The target is small nuclear ribonucleoprotein Sm D2 from Tubulinosematidae.

Target sequence: MFLEEYKDKLSYKEIRAYTKKILTEGPFKILHKAKRDQIKILINLKNNHKIYANILAYDKHFNLILINAIEIYKRKNKGKETTHKKLGNIFLRGDNVVLIVLIN

Starting minibinder: MKKLVNKIKADSDEFEDLADELEEALEGVYSSQGLKAPIFVTPPVNPEDYESGEILIYIAYAANGDVYEIEYDKKEKTYTVYQILKN

Structure prediction before any mutation:
């Protein structure tokens, strides 16, 4: 069993099995719990802003529907003045997400 | 089995800085994985072997299935990150 055969020649069935394992054993179990138990999450975005929110829905690409969402960012004067902006209910593309922290 | 990945100093009392501190602690993970997917961090727990509130333990999951343990020592103000290795 050679590395070349694994990298580019995995069947769709093998890829789905791997994805399902990740989805069932890792972050999607955590997202499911956060949605079910209404656990607040703190999200770091690629633009260095944060979102504090509850999860209403998610998908396998980590796209999120967030409710009670608040955007958190610092204006000029690094780290001195934090701004909270109410966003309400939003859709967040997963490709903008760097880190998701469950809070309580 | 666990393997040391990173260790950083961080001393913010601000709730909003938690995610920044955790992201910095996990910086090597992002670059080594070449992944565009997020990392997920659980709420912290106190381990039984320590007095309450001195050590916080977070578990972090990467999209590829790798698992990390993040220990925050409140006295030393230090995050220590280990990769949990499968036996």
């Amino acid at each position: 069993m050679f590395l070349e055969e694994y990298k580019d020649k995995l069947s769709y069935k093998e890829i789905r099995a791997y994805t399902k394992k990740i989805l069932t054993e890792g972050p999607f179990k955590i997202l499911h719990k956060a949605k079910r138990d209404q656990i607040k999450i703190l999200i770091n975005l690629k633009n260095n802003h944060k979102i504090y929110a509850n999860i209403l829905a998610y998908d396998k690409h980590f796209n999120l529907i967030l409710i009670n969402a608040i955007e958190i960012y610092k204006r000029k004067n690094k780290g001195k003045e934090t701004t909270h902006k109410k966003l309400g209910n939003i859709f967040l593309r997963g490709d903008n997400v760097v880190l998701i922290v469950l809070i309580n | 089995m666990k393997k040391l990945v990173n260790k950083i100093k961080a001393d913010s009392d601000e709730f909003e800085d938690l995610a920044d501190e955790l992201e910095e602690a996990l910086e090597g993970v992002y670059s080594s994985q070449g992944l565009k997917a997020p990392i997920f961090v659980t709420p912290p727990v106190n381990p039984e072997d320590y007095e309450s509130g001195e050590i916080l333990i977070y578990i972090a999951y990467a999209a590829n299935g790798d698992v990390y343990e993040i220990e925050y020592d409140k006295k030393e103000k230090t995050y220590t990150v280990y990769q949990i290795l499968k036996n």

Every structure here is predicted, and each verdict on binding is computed from the modelled interface rather than measured.

The binder's first helix rests F15 on the target's L42, Y52 and I103, and L22 on its V101. What follows from F to Y at position 15 with L to R at position 22? The pair is predicted to impair binding severely, and no reliable pose emerges. Both mutations bring polar groups to greasy contacts, so either could be responsible.

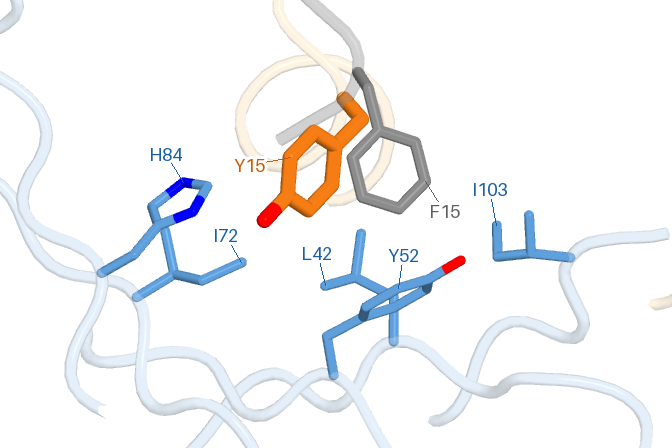
F to Y at position 15, overlaid on the earlier pose near target L42, Y52 and I103, with the old side chain gray, the new one orange and target residues blue. Here and below, any dashes link polar atoms that lie close in one sampled model; the text counts only contacts that most of the models share.

Binder L26, in the same helix, only grazes target L99. How does L to R at position 26 fare? It ranks far worse than the start, with no dependable placement. A charge beside this hydrophobic surface may be costly, or the leucine may support the binder's fold.

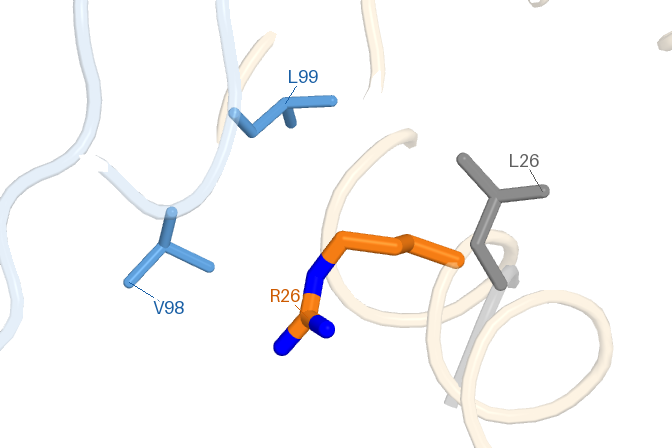
L to R at position 26, beside target V98 and L99.

Binder E23 hydrogen-bonds to target N44 and lies against V98. What does E to Q at position 23 do? It is expected to enhance affinity and becomes the current lead. Glutamine keeps both contacts, and a neutral amide is plausibly easier to bury beside valine. Elsewhere, binder V45 and I59 reach target Y18 and L23, while binder Y30 and A63 lose their contacts.

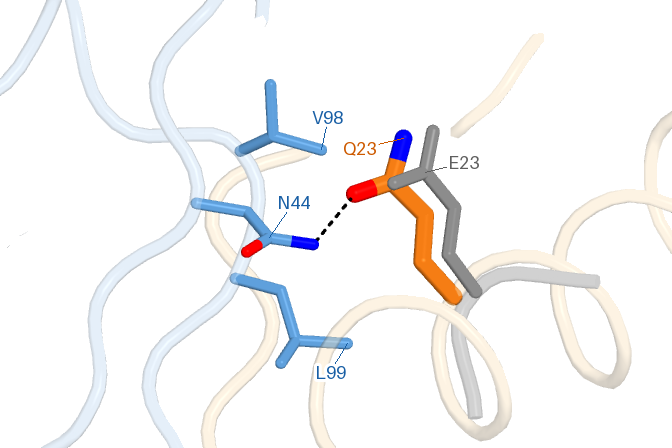
E to Q at position 23, with the old binder overlaid on the new pose, near target N44, V98 and L99.

Binder K2 sits near the like-charged target R16, A19 touches target L42 and bonds to N44 through its backbone, and L22 covers target V101. What of K to G at position 2, A to N at position 19 and L to I at position 22? The variant is a far poorer predicted binder, without a trustworthy pose. Asparagine may crowd alanine's space, or glycine and isoleucine may unsettle the fold.

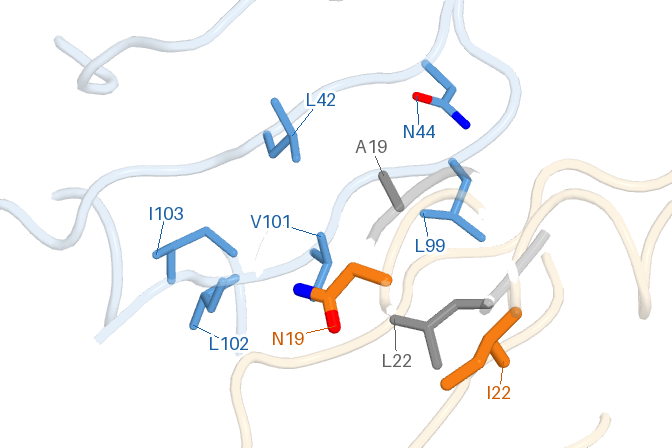
A to N at position 19 and L to I at position 22, overlaid on the earlier pose near target L42, N44 and V101.

Binder Y30 now has no lasting contact, loop residue A37 touches target V98, and strand residue V41 meets target L99 and V101 while pairing backbones with I100 and L102. How do Y to S at position 30, A to L at position 37 and V to I at position 41 compare? Together they rank better and are carried forward. S30 stays free, L37 touches V98, and I41 keeps the pairing and V101. The pose shifts, bringing binder Q23 to target L99 and Y61 to target E25. Larger aliphatic groups may fit more snugly, though no single mutation can be credited.

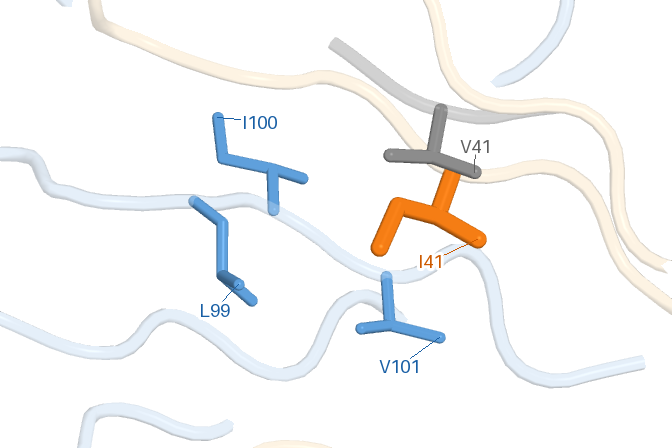
V to I at position 41, beside target L99, I100 and V101.

In that strand, binder I39 pairs with target V98 and I100 and touches L99, while F40 lies among target P27, I30, L31, F62 and I100. What comes of I to V at position 39 and F to I at position 40? This round is predicted to improve binding and supplies the new lead. V39 keeps the pairing but leaves L99, I40 keeps phenylalanine's partners, and binder Y61 loses its hydrogen bond to E25 as the pose moves. The strand-favoring, beta-branched pair may seat more comfortably.

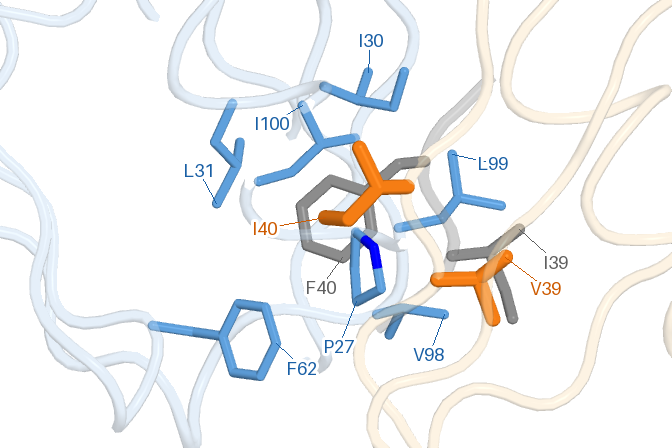
F to I at position 40 and I to V at position 39, with target P27, I30, L31, F62 and V98 to I100.

Binder loop residue T42 touches target I30, and strand residue V67 brushes target L23. Where do T to V at position 42 and V to F at position 67 leave the design? It is expected to be a weaker binder. V42 still meets I30 and F67 settles against L23, so the contacts do not explain the decline.

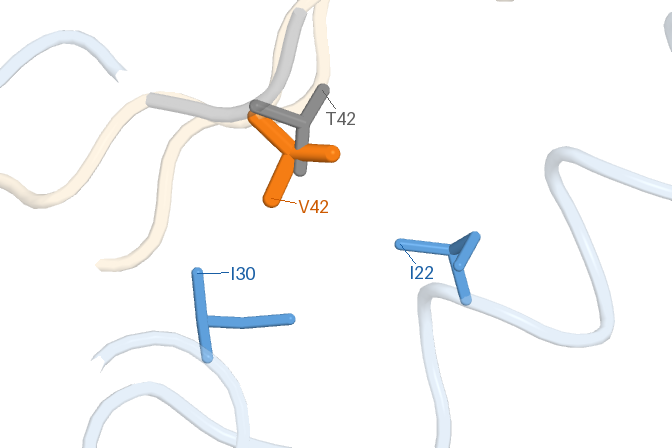
T to V at position 42, near target I22 and I30.

Binder Q23 bonds to target N44, T42 touches target I30, and D49, in the second helix, meets target L3. What happens with Q to L at position 23, T to I at position 42 and D to L at position 49? Predicted affinity falls sharply. I42 adds target F2 and I22, and L49 only skims target L10. L23 cannot hydrogen-bond to N44 through its side chain, and binder A19 and D20 lose their bonds to it too, a likely cause.

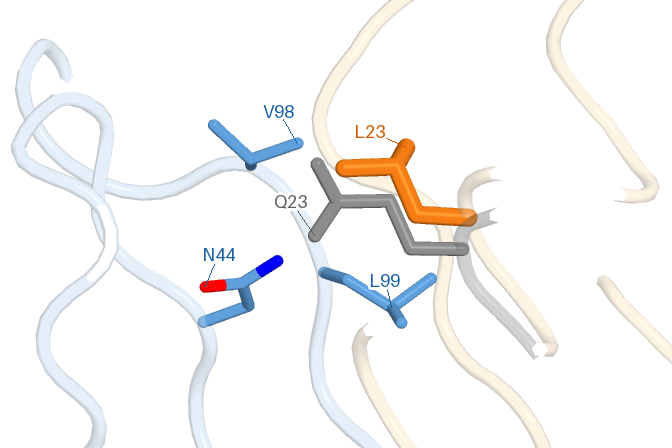
Q to L at position 23, beside target N44, V98 and L99.

Binder L22 rests on target V101, and strand residue A62 scarcely reaches target P27. How do L to F at position 22 and A to L at position 62 rank? Worse than the current lead. F22 retains V101, but L62 finds no stable partner. Binder A63 leaves target F62, and A19 loses its bond to target N44. Either larger side chain might disturb the fit.

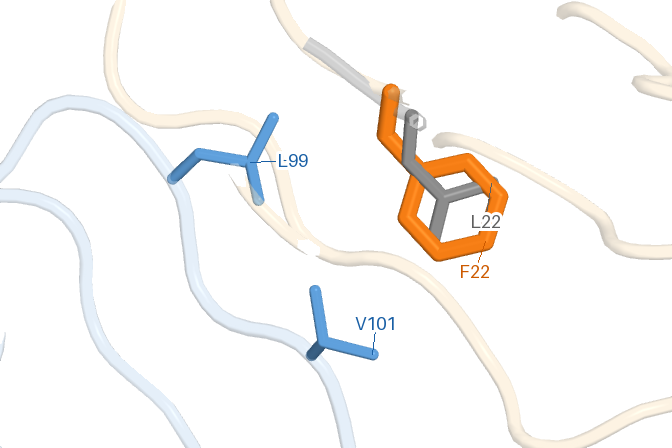
L to F at position 22, near target L99 and V101.

And L to F at position 22 alone, over target V101? Predicted binding is essentially unchanged, so the lead stays. The V101 contact persists and A19 again loses its bond, which suggests that the previous decline came from leucine at 62, alone or in combination.

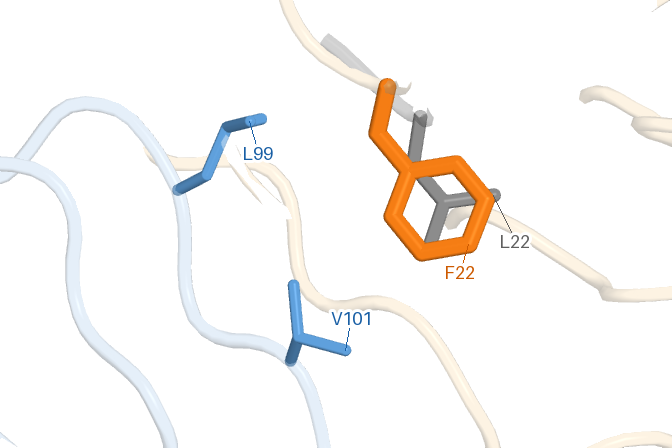
L to F at position 22 as a lone mutation, with target L99 and V101.

Binder E16 touches target I72 and bonds to H84, I40 fills the patch around target I30, and I41 meets target V101. What about E to L at position 16, I to F at position 40 and I to V at position 41? The combination is expected to reduce affinity. L16 loses H84, F40 misses I30, and V41 regains target L99 as binder Q23 leaves it. The lost hydrogen bond or the two reversions could account for this.

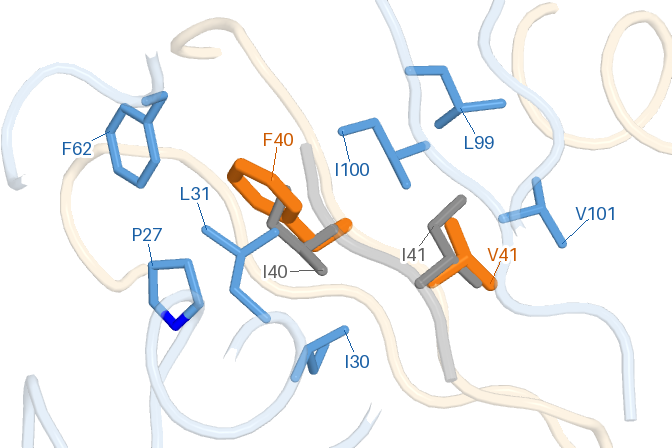
I to F at position 40 and I to V at position 41, among target P27, I30, L31, F62 and L99 to V101.

Binder K2 is near target R16, while D20 bonds to target N44 and forms a salt bridge with K50. What do K to R at position 2 and D to Y at position 20 yield? A much weaker predicted binder. R2 holds no contact, and Y20 merely leans on target N44, N48 and K50. Packing probably cannot replace the carboxylate's polar links.

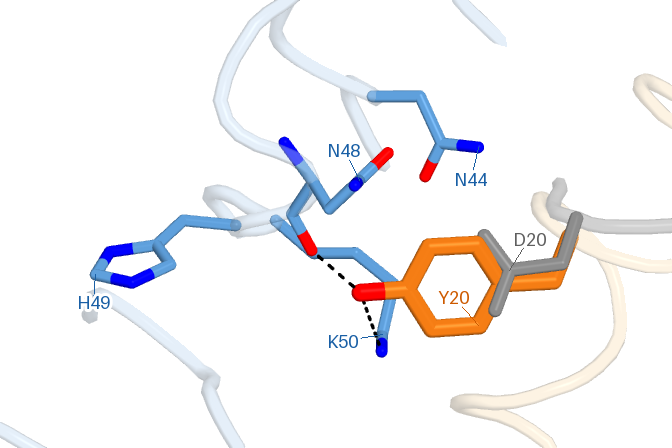
D to Y at position 20, beside target N44, N48, H49 and K50.

Binder loop residue P43 lies on target L102 and N104. Does P to I at position 43 matter? The ranking holds about level, and proline stays. Isoleucine keeps both partners and adds target I39, apparently to little benefit.

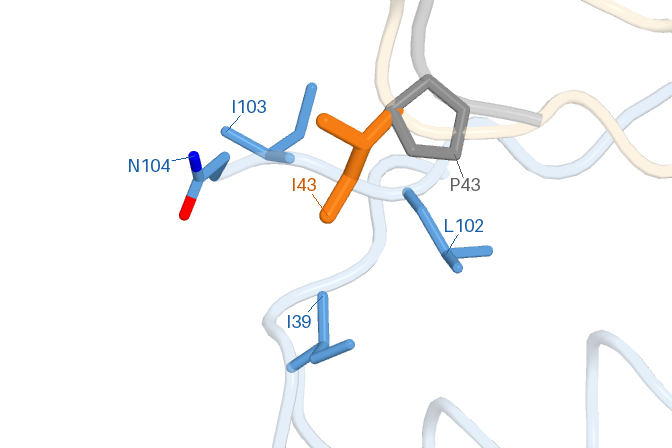
P to I at position 43, near target I39 and L102 to N104.

Binder I40 contacts target P27, I30, L31, F62 and I100. What is the effect of I to L at position 40? It is predicted to impair binding. Leucine trades F62 for L102, and binder Y61 and A63 lose target I30 and F62, although V45 and P47 gain target I15. Since the two side chains are isomers, shape probably decides.

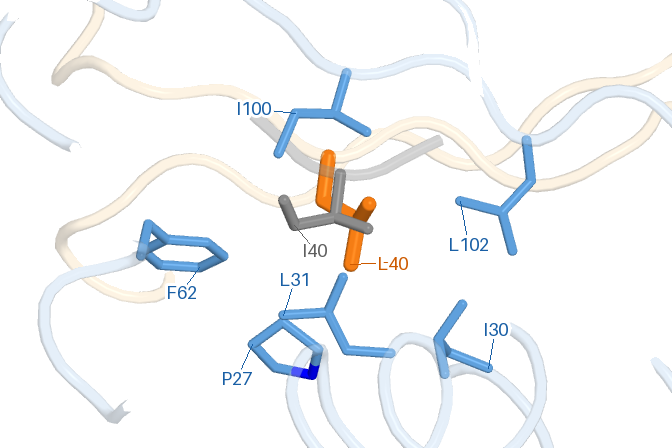
I to L at position 40, among target P27, I30, L31, F62, I100 and L102.

Binder F15 covers target L42 and Y52, and L37 touches target V98. How do F to V at position 15 and L to Q at position 37 perform? They rank much like the current lead and are not kept. V15 hardly reaches L42, while Q37 still meets V98, so neither large hydrophobic group seems essential.

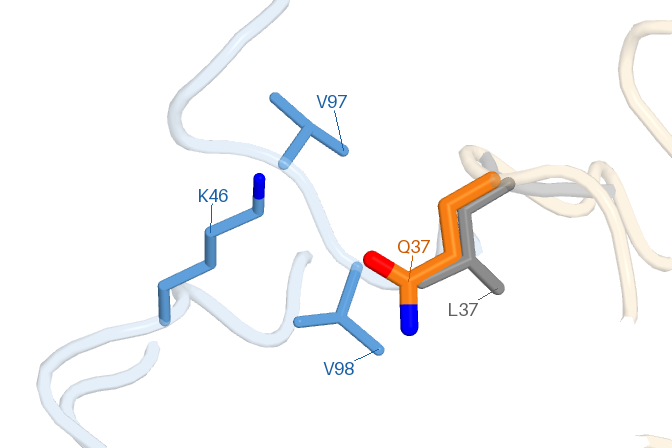
L to Q at position 37, near target K46, V97 and V98.

Binder K7 has no regular partner, and loop residue V45 touches target I22. What results from K to E at position 7 and V to Q at position 45? Expected affinity stays about the same, as does the lead. Neither new residue holds a contact. Binder E16 loses its partners, perhaps offset by gains that include binder Y61 bonding to target E25.

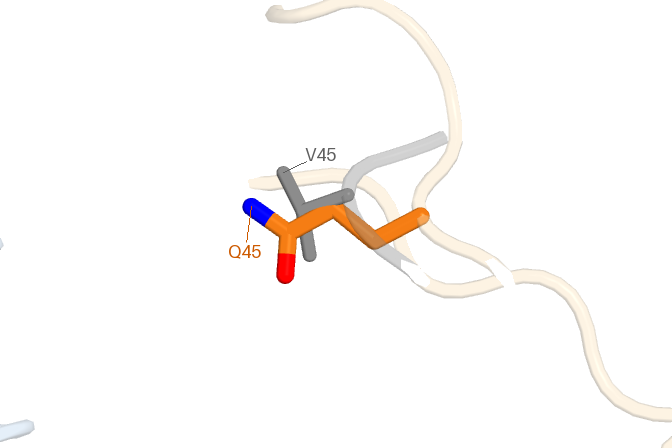
V to Q at position 45, with the old binder overlaid on the new pose and no target residue close enough to draw.

Binder V39 pairs with target V98 and I100, and E48, in the second helix, grazes target M1. What do V to A at position 39 and E to M at position 48 bring? The design ranks far worse. A39 keeps the pairing and M48 engages target L10 and S11, but the pose shifts, and binder Q23, Y61 and A63 lose target L99, I30 and F62. Alanine may weaken the strand, or the new contacts may pull the binder askew.

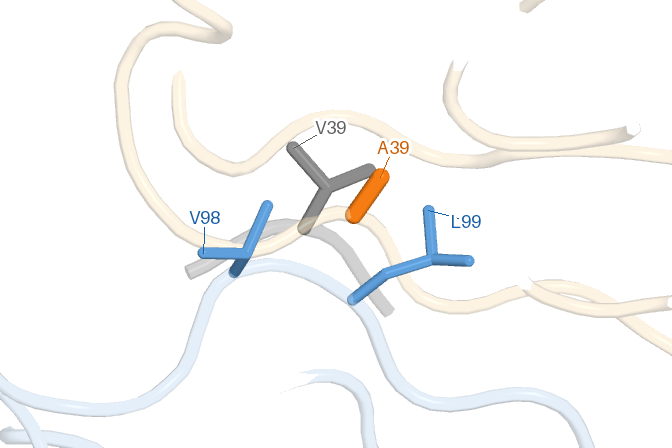
V to A at position 39, beside target V98 and L99.

The best design carries Q23, S30, L37, V39, I40 and I41. It ranks far better than the start, and its interface is predicted with confidence.

Final sequence: MKKLVNKIKADSDEFEDLADELQEALEGVSSSQGLKLPVIITPPVNPEDYESGEILIYIAYAANGDVYEIEYDKKEKTYTVYQILKN

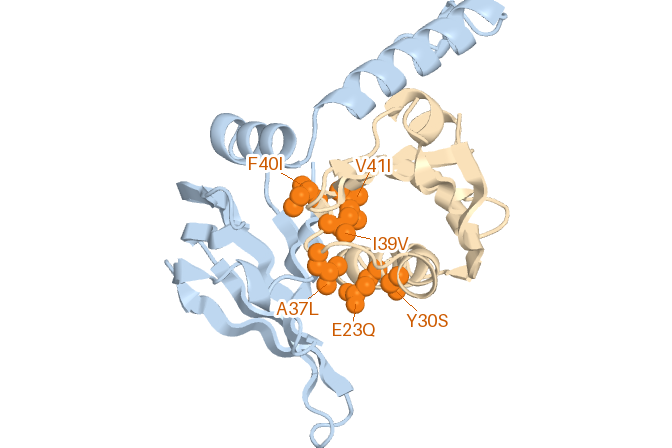
The final complex, with the target pale blue, the binder pale orange and side chains that differ from the start as orange spheres.

For this target, the predictions favor a binder strand at positions 39 to 41 that pairs with target V98, I100 and L102 and carries beta-branched side chains. Isoleucine at 40 suits the hydrophobic patch around target I30 and F62, which binder Y61 and A63 also touch. On the binder's helix, they favor aspartate at 20 and glutamine at 23 facing target N44, with the aspartate also reaching K50, a small residue at 19, and leucine or phenylalanine at 22 over target V101. Binder positions 15, 37, 43 and 45 appear more tolerant.

They disfavor arginine at 26 and leucine at 40. On the less direct evidence of combined mutations, they also disfavor charge at 22, alanine at 39, bulk at 62, and trading the hydrogen bonds to target N44 for hydrophobic packing.